# A nanobody against 4-oxalocrotonate tautomerase

The target was 4-oxalocrotonate tautomerase from Pseudomonadota. Its site consisted of two helical stretches and their adjoining loops, where charged side chains surrounded small hydrophobic ones.

Target sequence: MPFVRIHHPSGNDPLYPTALSKGVHRALVDVFGIPQDDYFQALTSHNAGTELIGPAEFMGITHSDDLVIIQITCAEGRTTEQKKALYEAIAENVSNDAGVPRDDVIINLVETKRENWSFGNGHAPFA

Starting nanobody: DVQLVESGGGLVQPGGSLRLSCAASESIFSDGGMAWYRQGPGEQRELVAVIFSSGGTYYADSVKGRFTISRDNAKNMVYLLMSNLRPEDTAVYYCNRGDNGPWGQGTQVTVSS

Folding the sequences together gives this model.
């Protein structure tokens, strides 16, 4: 059930958005053990530098125009070690499959309570 | 139907080694990455190591450099080679796909004389 937003630069080859999408999903399956069919994502392409903005350097990491911002909303209850494993799996997958430099992969994980989820018709199936 | 069977635990002296094995059903094994967890007395179950579907790995800081996770896809097996064992490694060890059940019974590792 994780909900994923992927903000990425425009101007990449046609397979780039699919490689990002599948790479993030595979990491969620591998590390968080979500079902394969729990695939909820929104991808948005941006003009780098004007619509997708990050500092040139942050905490010793250098960023480029290849910057990608990935926000994942998920249920509470996972440990710090599981979250770290997820960040590593995402960085590896998107680097290998989409060619994003690992230093350009920014991840924000947002935990929410189970009652905060509705998948249609105004129903709260987890409340 | 769906089974995870951990084995290879036992009593070992500090500095010793053990190799844990996990037999997983085809449906669990083929779905993605596999992981080892451990749970000490009165503690939460914690992640120890992950092997991703890509073959990449992740290790908790407490075991990095001492433990090695591997998988044999032909046999639906996952392994944890534990070296330079310490008393704080004493726990029941479980394998799983992510953090989701079902859980096996685990295999006890005890590091002491």
């Amino acid at each position: 059930m994780p909900f994923v937003r992927i903000h990425h630069p425009s101007g990449n080859d046609p397979l780039y958005p699919t490689a990002l999408s599948k790479g993030v999903h595979r990491a969620l399956v591998d590390v968080f053990g979500i079902p394969q069919d729990d695939y909820f994502q929104a991808l948005t392409s941006h003009n780098a530098g004007t619509e997708l903005i990050g500092p040139a350097e942050f905490m010793g990491i250098t960023h480029s125009d290849d910057l990608v911002i990935i926000q994942i909303t998920c249920a509470e209850g996972r440990t710090t070690e599981q979250k770290k494993a997820l960040y590593e799996a995402i960085a590896e997958n998107v680097s290998n499959d989409a060619g994003v430099p690992r230093d350009d992969v920014i991840i924000n994980l947002v935990e929410t309570k189970r009652e905060n989820w509705s998948f249609g018709n105004g129903h709260a199936p987890f409340a | 139907d769906v089974q995870l069977v951990e084995s290879g635990g036992g009593l070992v002296q500090p500095g010793g080694s053990l190799r844990l094995s996990c037999a997983a059903s085809e449906s669990i094994f083929s779905d993605g990455g596999m992981a080892w967890y451990r749970q000490g007395p009165g503690e939460q179950r914690e992640l120890v190591a992950v092997i991703f579907s890509s073959g990449g790995t992740y290790y908790a800081d407490s075991v990095k450099g001492r433990f090695t996770i591997s998988r044999d896809n032909a046999k639906n097996m996952v392994y944890l080679l534990m070296s330079n064992l310490r008393p704080e490694d004493t726990a029941v060890y479980y394998c799983n796909r992510g953090d989701n059940g079902p859980w096996g019974q685990g295999t006890q590792v005890t590091v002491s004389s």

Residues were numbered sequentially along each chain, without an antibody numbering scheme. Nothing was measured in the laboratory: all structures and effects on binding were model predictions.

Initially, nanobody CDR1 and CDR2 met target D30, CDR2 and the framework lay along the helix from target E81 to A89, and CDR3 reached target G33 and Q82. Each mutant carried nanobody substitutions and was compared with the baseline, the best design up to that point.

## CDR2 and CDR3 across the site

The first mutant combined S53T in CDR2 with R97H in CDR3, and predicted binding was stronger. Threonine preserved serine's backbone and side-chain hydrogen bonds to target D30 and, with its extra methyl group, also nestled against it. Histidine rested against target V29 and G33, which arginine had only grazed. Either closer fit could have helped, and both substitutions entered the baseline.

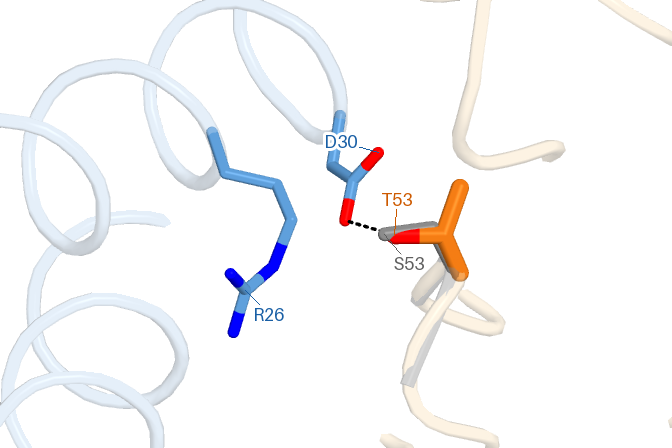
S53T near target R26 and D30, with the old side chain in gray, the new one in orange and target residues in blue. Here and below, any dashes link polar atoms that lie close in one sampled model; the text counts only contacts that most of the models share.

S54T in CDR2 made predicted binding much weaker. Serine had hydrogen-bonded to target E92, whereas threonine merely skimmed target R26, E92 and N93. Although the hydroxyl remained, branching may have turned it from its partner with little in return.

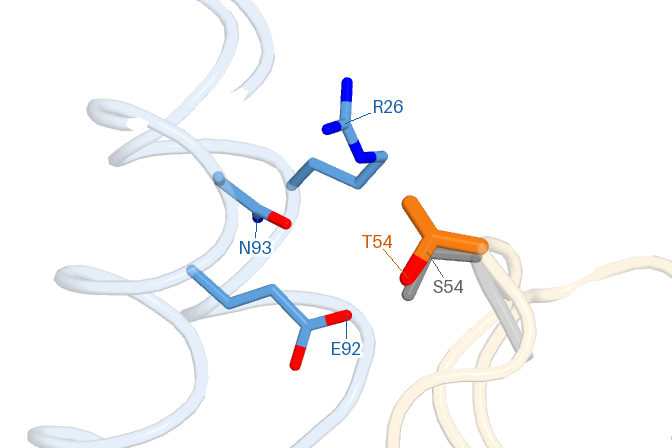
S54T with target R26, E92 and N93.

With V50M and G56H together in CDR2, predicted binding was far weaker. V50 had lightly touched target D30 and A85, and G56 target E92. The mutant could not be placed reliably on the target; either larger side chain may have lacked room.

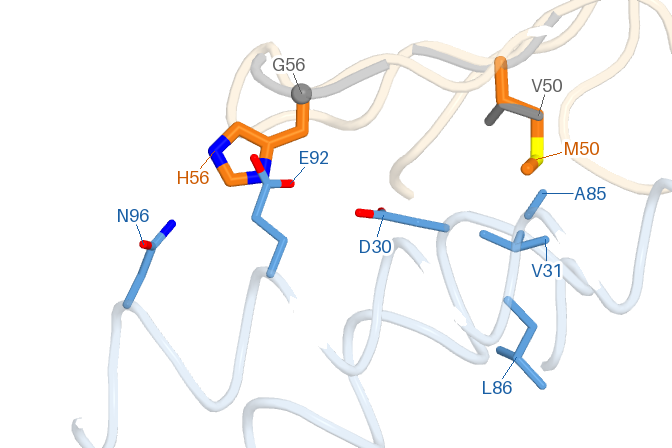
V50M and G56H laid onto the baseline pose, near target D30, A85 and E92.

S54T was then paired with D99G in CDR3, giving stronger predicted binding. T54 now leaned on target R26 instead of bonding to E92. Glycine surrendered aspartate's salt bridge to target R78 and hydrogen bond to Q82. Nanobody F52 gained contact with target D30, and nanobody N100 bonded to the target F32 backbone, while the framework lost contacts with target E81, Q82 and K84.

Since S54T alone had been harmful, D99G made the difference in this background, perhaps by letting the nanobody settle differently. Both were carried forward.

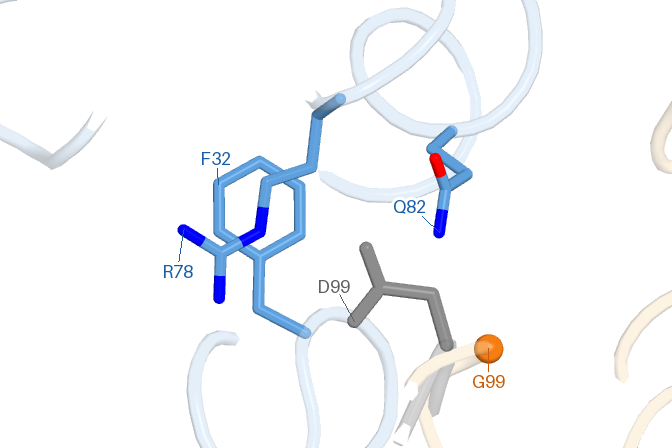
D99G with target F32, R78 and Q82.

## The helical face and neighboring loops

Predicted binding became much weaker with Y58T in CDR2. Tyrosine had stretched across target K84, A85 and E88 and hydrogen-bonded to E81. Threonine probably offered neither the reach nor the broad surface, and no dependable pose emerged.

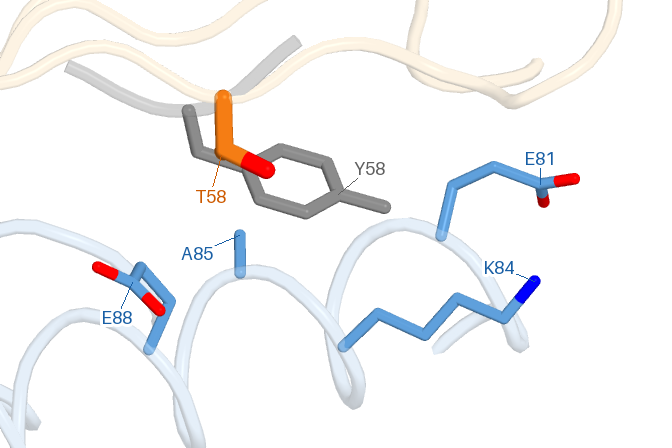
Y58T with target E81, K84, A85 and E88.

G99V in CDR3 also left predicted binding far weaker. Valine pressed against target Q82, which glycine had hardly reached, and nanobody D31 and L47 gained contacts. However, nanobody H97 left target G33, and N100 lost its bond to the target F32 backbone. The branched residue may have displaced the loop from more useful interactions.

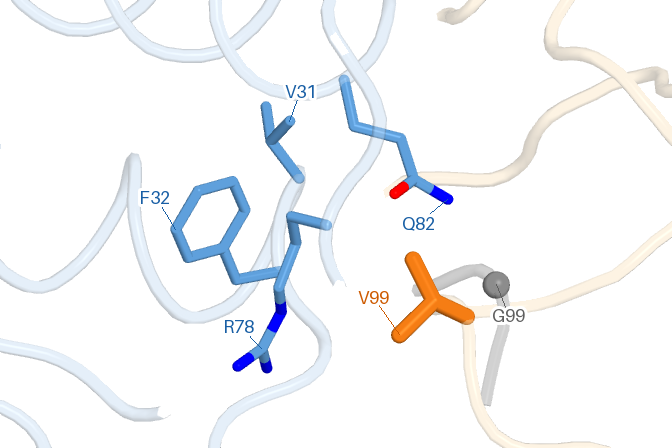
G99V with target V31, F32, R78 and Q82.

The next mutant joined F52R in CDR2 with the reversion H97R, and predicted binding was much weaker. F52 had covered target D30, V31, E88 and A89; arginine lost V31 and E88 but formed a salt bridge to E92. R97 stayed against target G33 and added hydrogen bonds to the target G33 and I34 backbone. These polar gains may not have repaid the lost aromatic packing, though neither substitution was isolated.

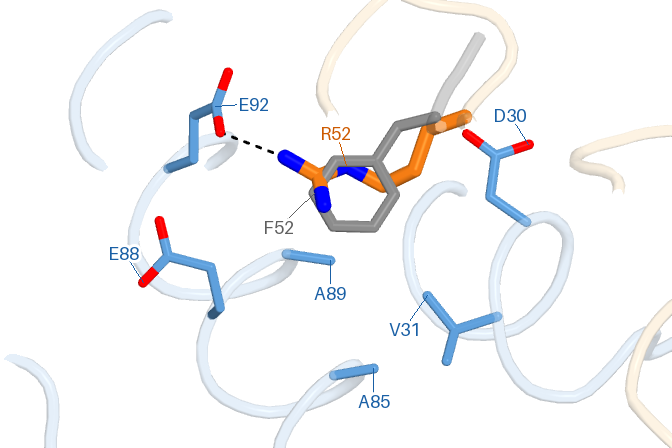
F52R with target D30, V31, E88, A89 and E92.

## The surface around target D30

G33T in CDR1 gave far weaker predicted binding. This nanobody glycine had hydrogen-bonded through its backbone to target D30, and the threonine mutant had no well-defined placement. So close an approach may have left no space for a side chain.

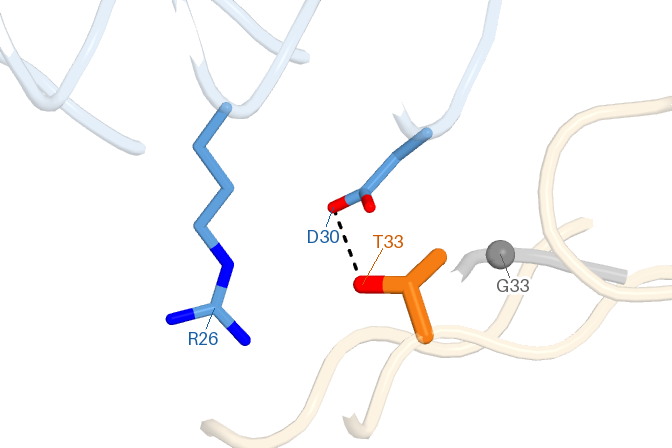
Nanobody G33T with target R26 and D30.

When D31T in CDR1 accompanied T53I in CDR2, predicted binding was much weaker. T31, like aspartate, only brushed target V29 and Q36. Isoleucine kept the backbone bond and packing with target D30 and reached R26, but had no hydroxyl for the side-chain bond. That loss was a plausible cause, although D31T could have contributed.

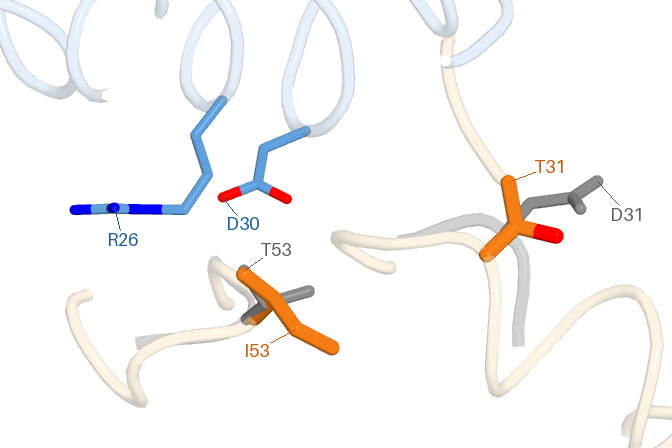
T53I and D31T, with target R26 and D30.

T53Q with G98V in CDR3 likewise made predicted binding far weaker. T53 had gripped target D30, while G98 had lain lightly along target V31, F32, G33 and Q82. The model could not settle on a pose. Glutamine may have been too long for threonine's bonding geometry, or valine too bulky for glycine's place.

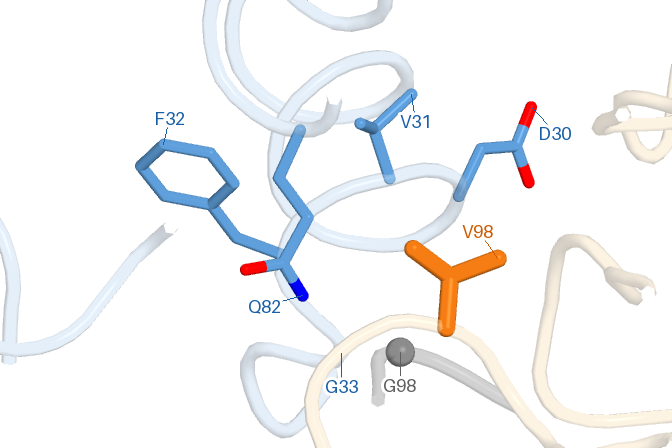
G98V with target D30, V31, F32, G33 and Q82.

## CDR2 between the helices

Much weaker predicted binding followed V50R with F52W, both in CDR2. Valine had sat near target D30 and A85, and phenylalanine had spanned the helices at target V31 and A89. No trustworthy complex was obtained. A partly buried charge or an oversized ring could have disturbed the fit.

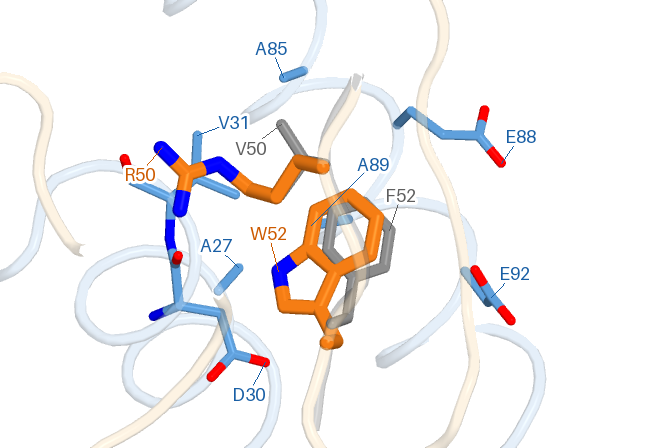
F52W and V50R laid onto the baseline pose, near target D30, V31, A85 and A89.

For F52Y with Y58R, predicted binding was again far weaker. The pose was uncertain, leaving the cause open. Tyrosine added a hydroxyl to the ring that had faced target V31 and A89, while arginine replaced the ring that had covered target K84, A85 and E88. Nearby glutamates were evidently no guarantee that a positive charge would help.

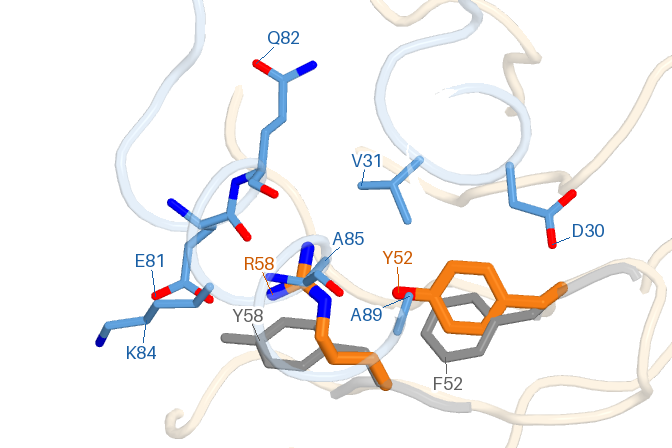
F52Y and Y58R laid onto the baseline pose, near target V31, E81, K84, A85 and A89.

## CDR1 at the rim

The CDR1 pair D31V and G33R yielded much weaker predicted binding. Nanobody D31 had made only glancing contact with target V29 and Q36, whereas nanobody G33 had bonded to target D30. The mutant lacked a reliable pose. The earlier G33T result made loss of glycine the likelier cause.

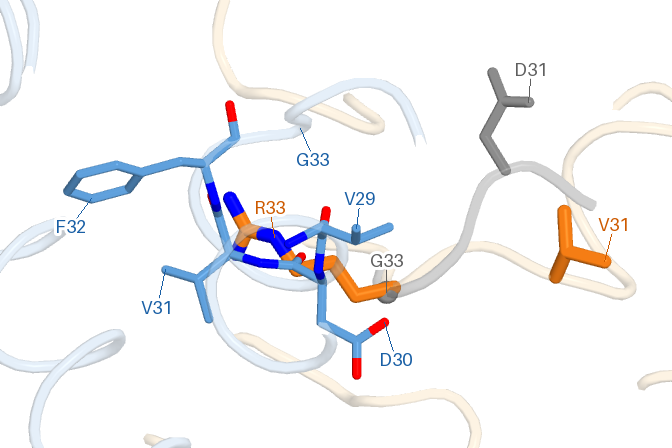
Nanobody G33R and D31V laid onto the baseline pose, near target V29, D30 and V31.

D31L alone made predicted binding stronger. Leucine only grazed target V29 and no longer reached Q36, so its own contacts did not explain the gain. Elsewhere, nanobody L47 regained target Q82 and H97 regained target V29, suggesting an indirect improvement in seating. D31L joined the baseline.

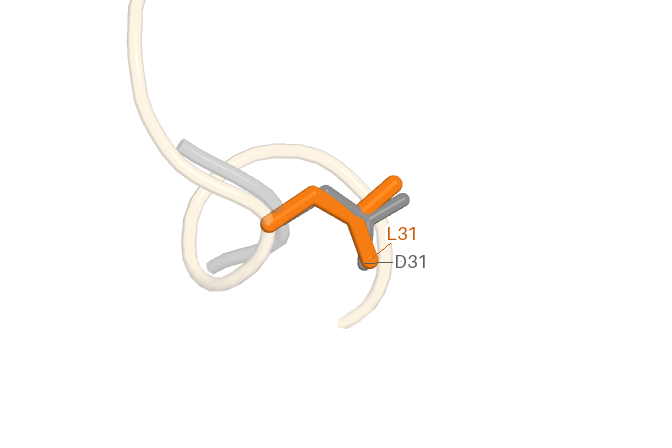
D31L, with no target residue close enough to be drawn.

With G32R in CDR1, predicted binding was far weaker. Arginine, like glycine, scarcely touched target D30, and nanobody Y37 and G98 even gained hydrogen bonds to target Q82. The contacts did not account for the result; the loop may have needed glycine's conformational freedom.

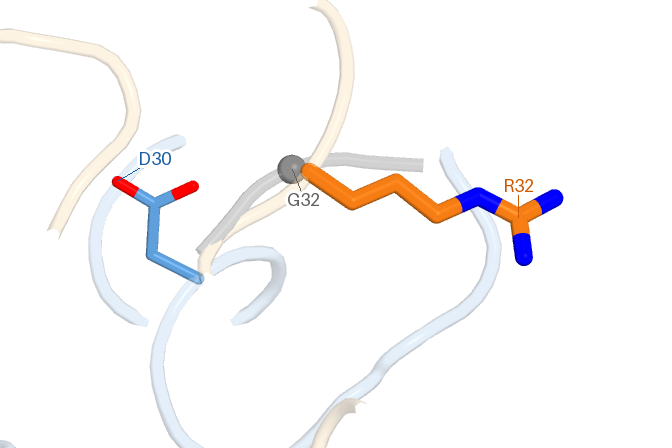
Nanobody G32R with target D30.

## The CDR2 turn and flanking loops

Combining F52W with T54L produced much weaker predicted binding. Both enlarged residues that had already fitted against the target, F52 between the helices and T54 against target R26. No convincing placement was found. Crowding was plausible, but tryptophan was never tested alone.

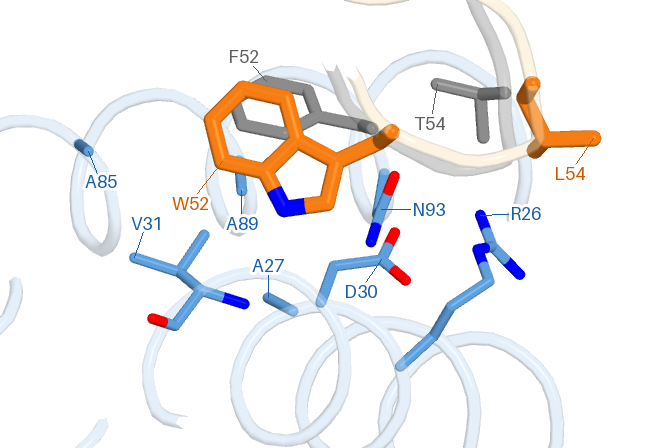
F52W and T54L laid onto the baseline pose, near target R26, D30, V31 and A89.

G56R in CDR2 made predicted binding far weaker. Where glycine had only skimmed target E92, arginine formed a salt bridge to it and a hydrogen bond to N93, but approached the like-charged target R26. Nanobody T53 lost its hydrogen bonds to target D30, and F52 lost contact with target E88. The new peripheral bonds apparently came at the expense of central ones.

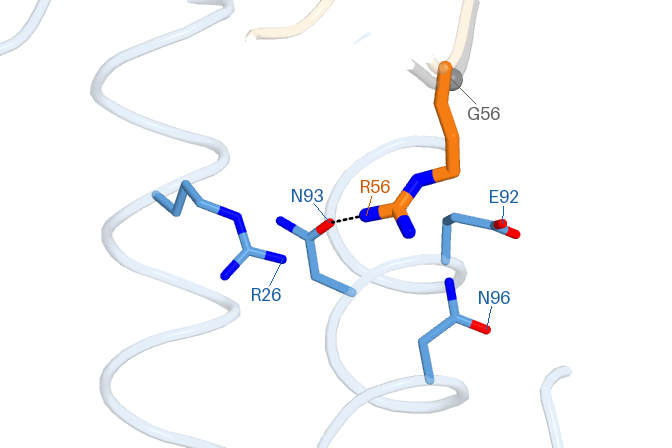
G56R with target R26, E92, N93 and N96.

Predicted binding was much weaker with F52K alone. Phenylalanine's contacts with target D30, V31, E88 and A89 gave way to an unresolved pose. Despite the surrounding acids, a flexible, charged chain seemed a poor replacement for a flat hydrophobic ring.

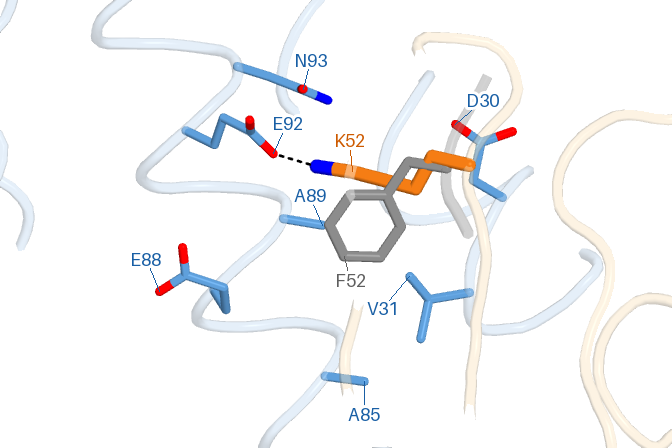
F52K with target D30, V31, E88, A89 and E92.

G33R in CDR1 together with N100E in CDR3 gave far weaker predicted binding. Nanobody G33 had bonded to target D30 and N100 to the target F32 backbone, and the mutant could not be positioned with certainty. Glutamate lacked asparagine's side-chain hydrogen-bond donor, but losing the glycine might have been sufficient.

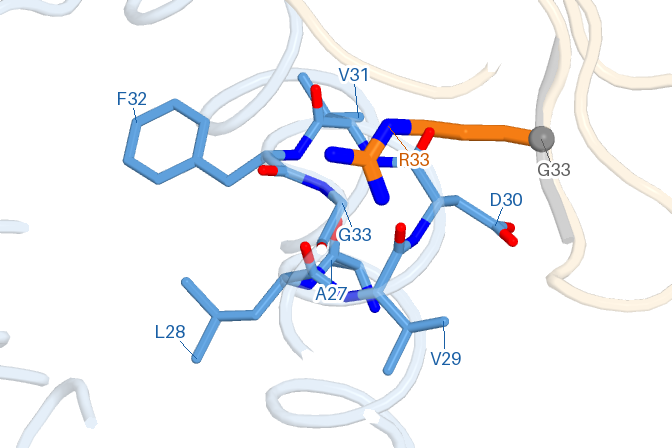
Nanobody G33R laid onto the baseline pose, near target V29, D30, V31 and F32.

## The interface as a whole

The best design carried D31L, S53T, S54T, R97H and D99G. Its predicted binding was far stronger than that of the starting nanobody, and its interface was modelled with confidence.

Final nanobody: DVQLVESGGGLVQPGGSLRLSCAASESIFSLGGMAWYRQGPGEQRELVAVIFTTGGTYYADSVKGRFTISRDNAKNMVYLLMSNLRPEDTAVYYCNHGGNGPWGQGTQVTVSS

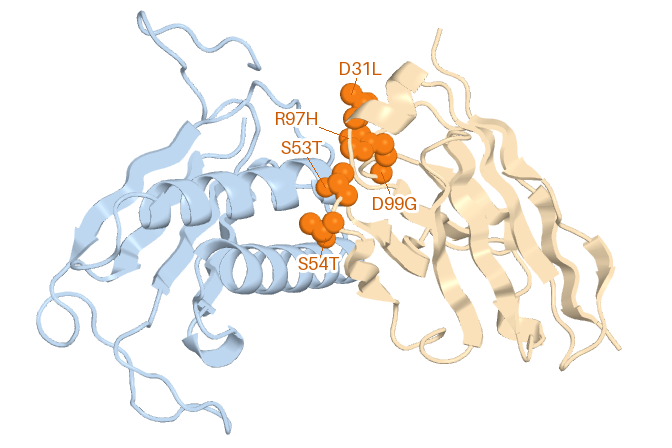
The final complex, with the target in pale blue, the nanobody in pale orange and side chains that differ from the start as orange spheres.

The predictions favored a close fit around target D30, with glycine at nanobody position 33 and a short hydroxyl-bearing residue, threonine, at 53. Nanobody F52 supplied a hydrophobic ring over target V31 and A89, and Y58 an aromatic surface with a hydroxyl reaching target E81. Framework L47 lay against target E81 and Q82. In CDR3, H97 rested against target V29 and G33, and N100 bonded to the target F32 backbone, although neither was varied alone.

Around these contacts, the predictions favored leucine at nanobody position 31, glycine at 32, 56 and 99, and threonine at 54 when accompanied by G99. They argued against adding bulk at those glycines or at 33, replacing either CDR2 aromatic residue, and introducing arginine or lysine simply to pair with the target's acids. New salt bridges did not improve predicted binding when the central packing or hydrogen bonds were lost.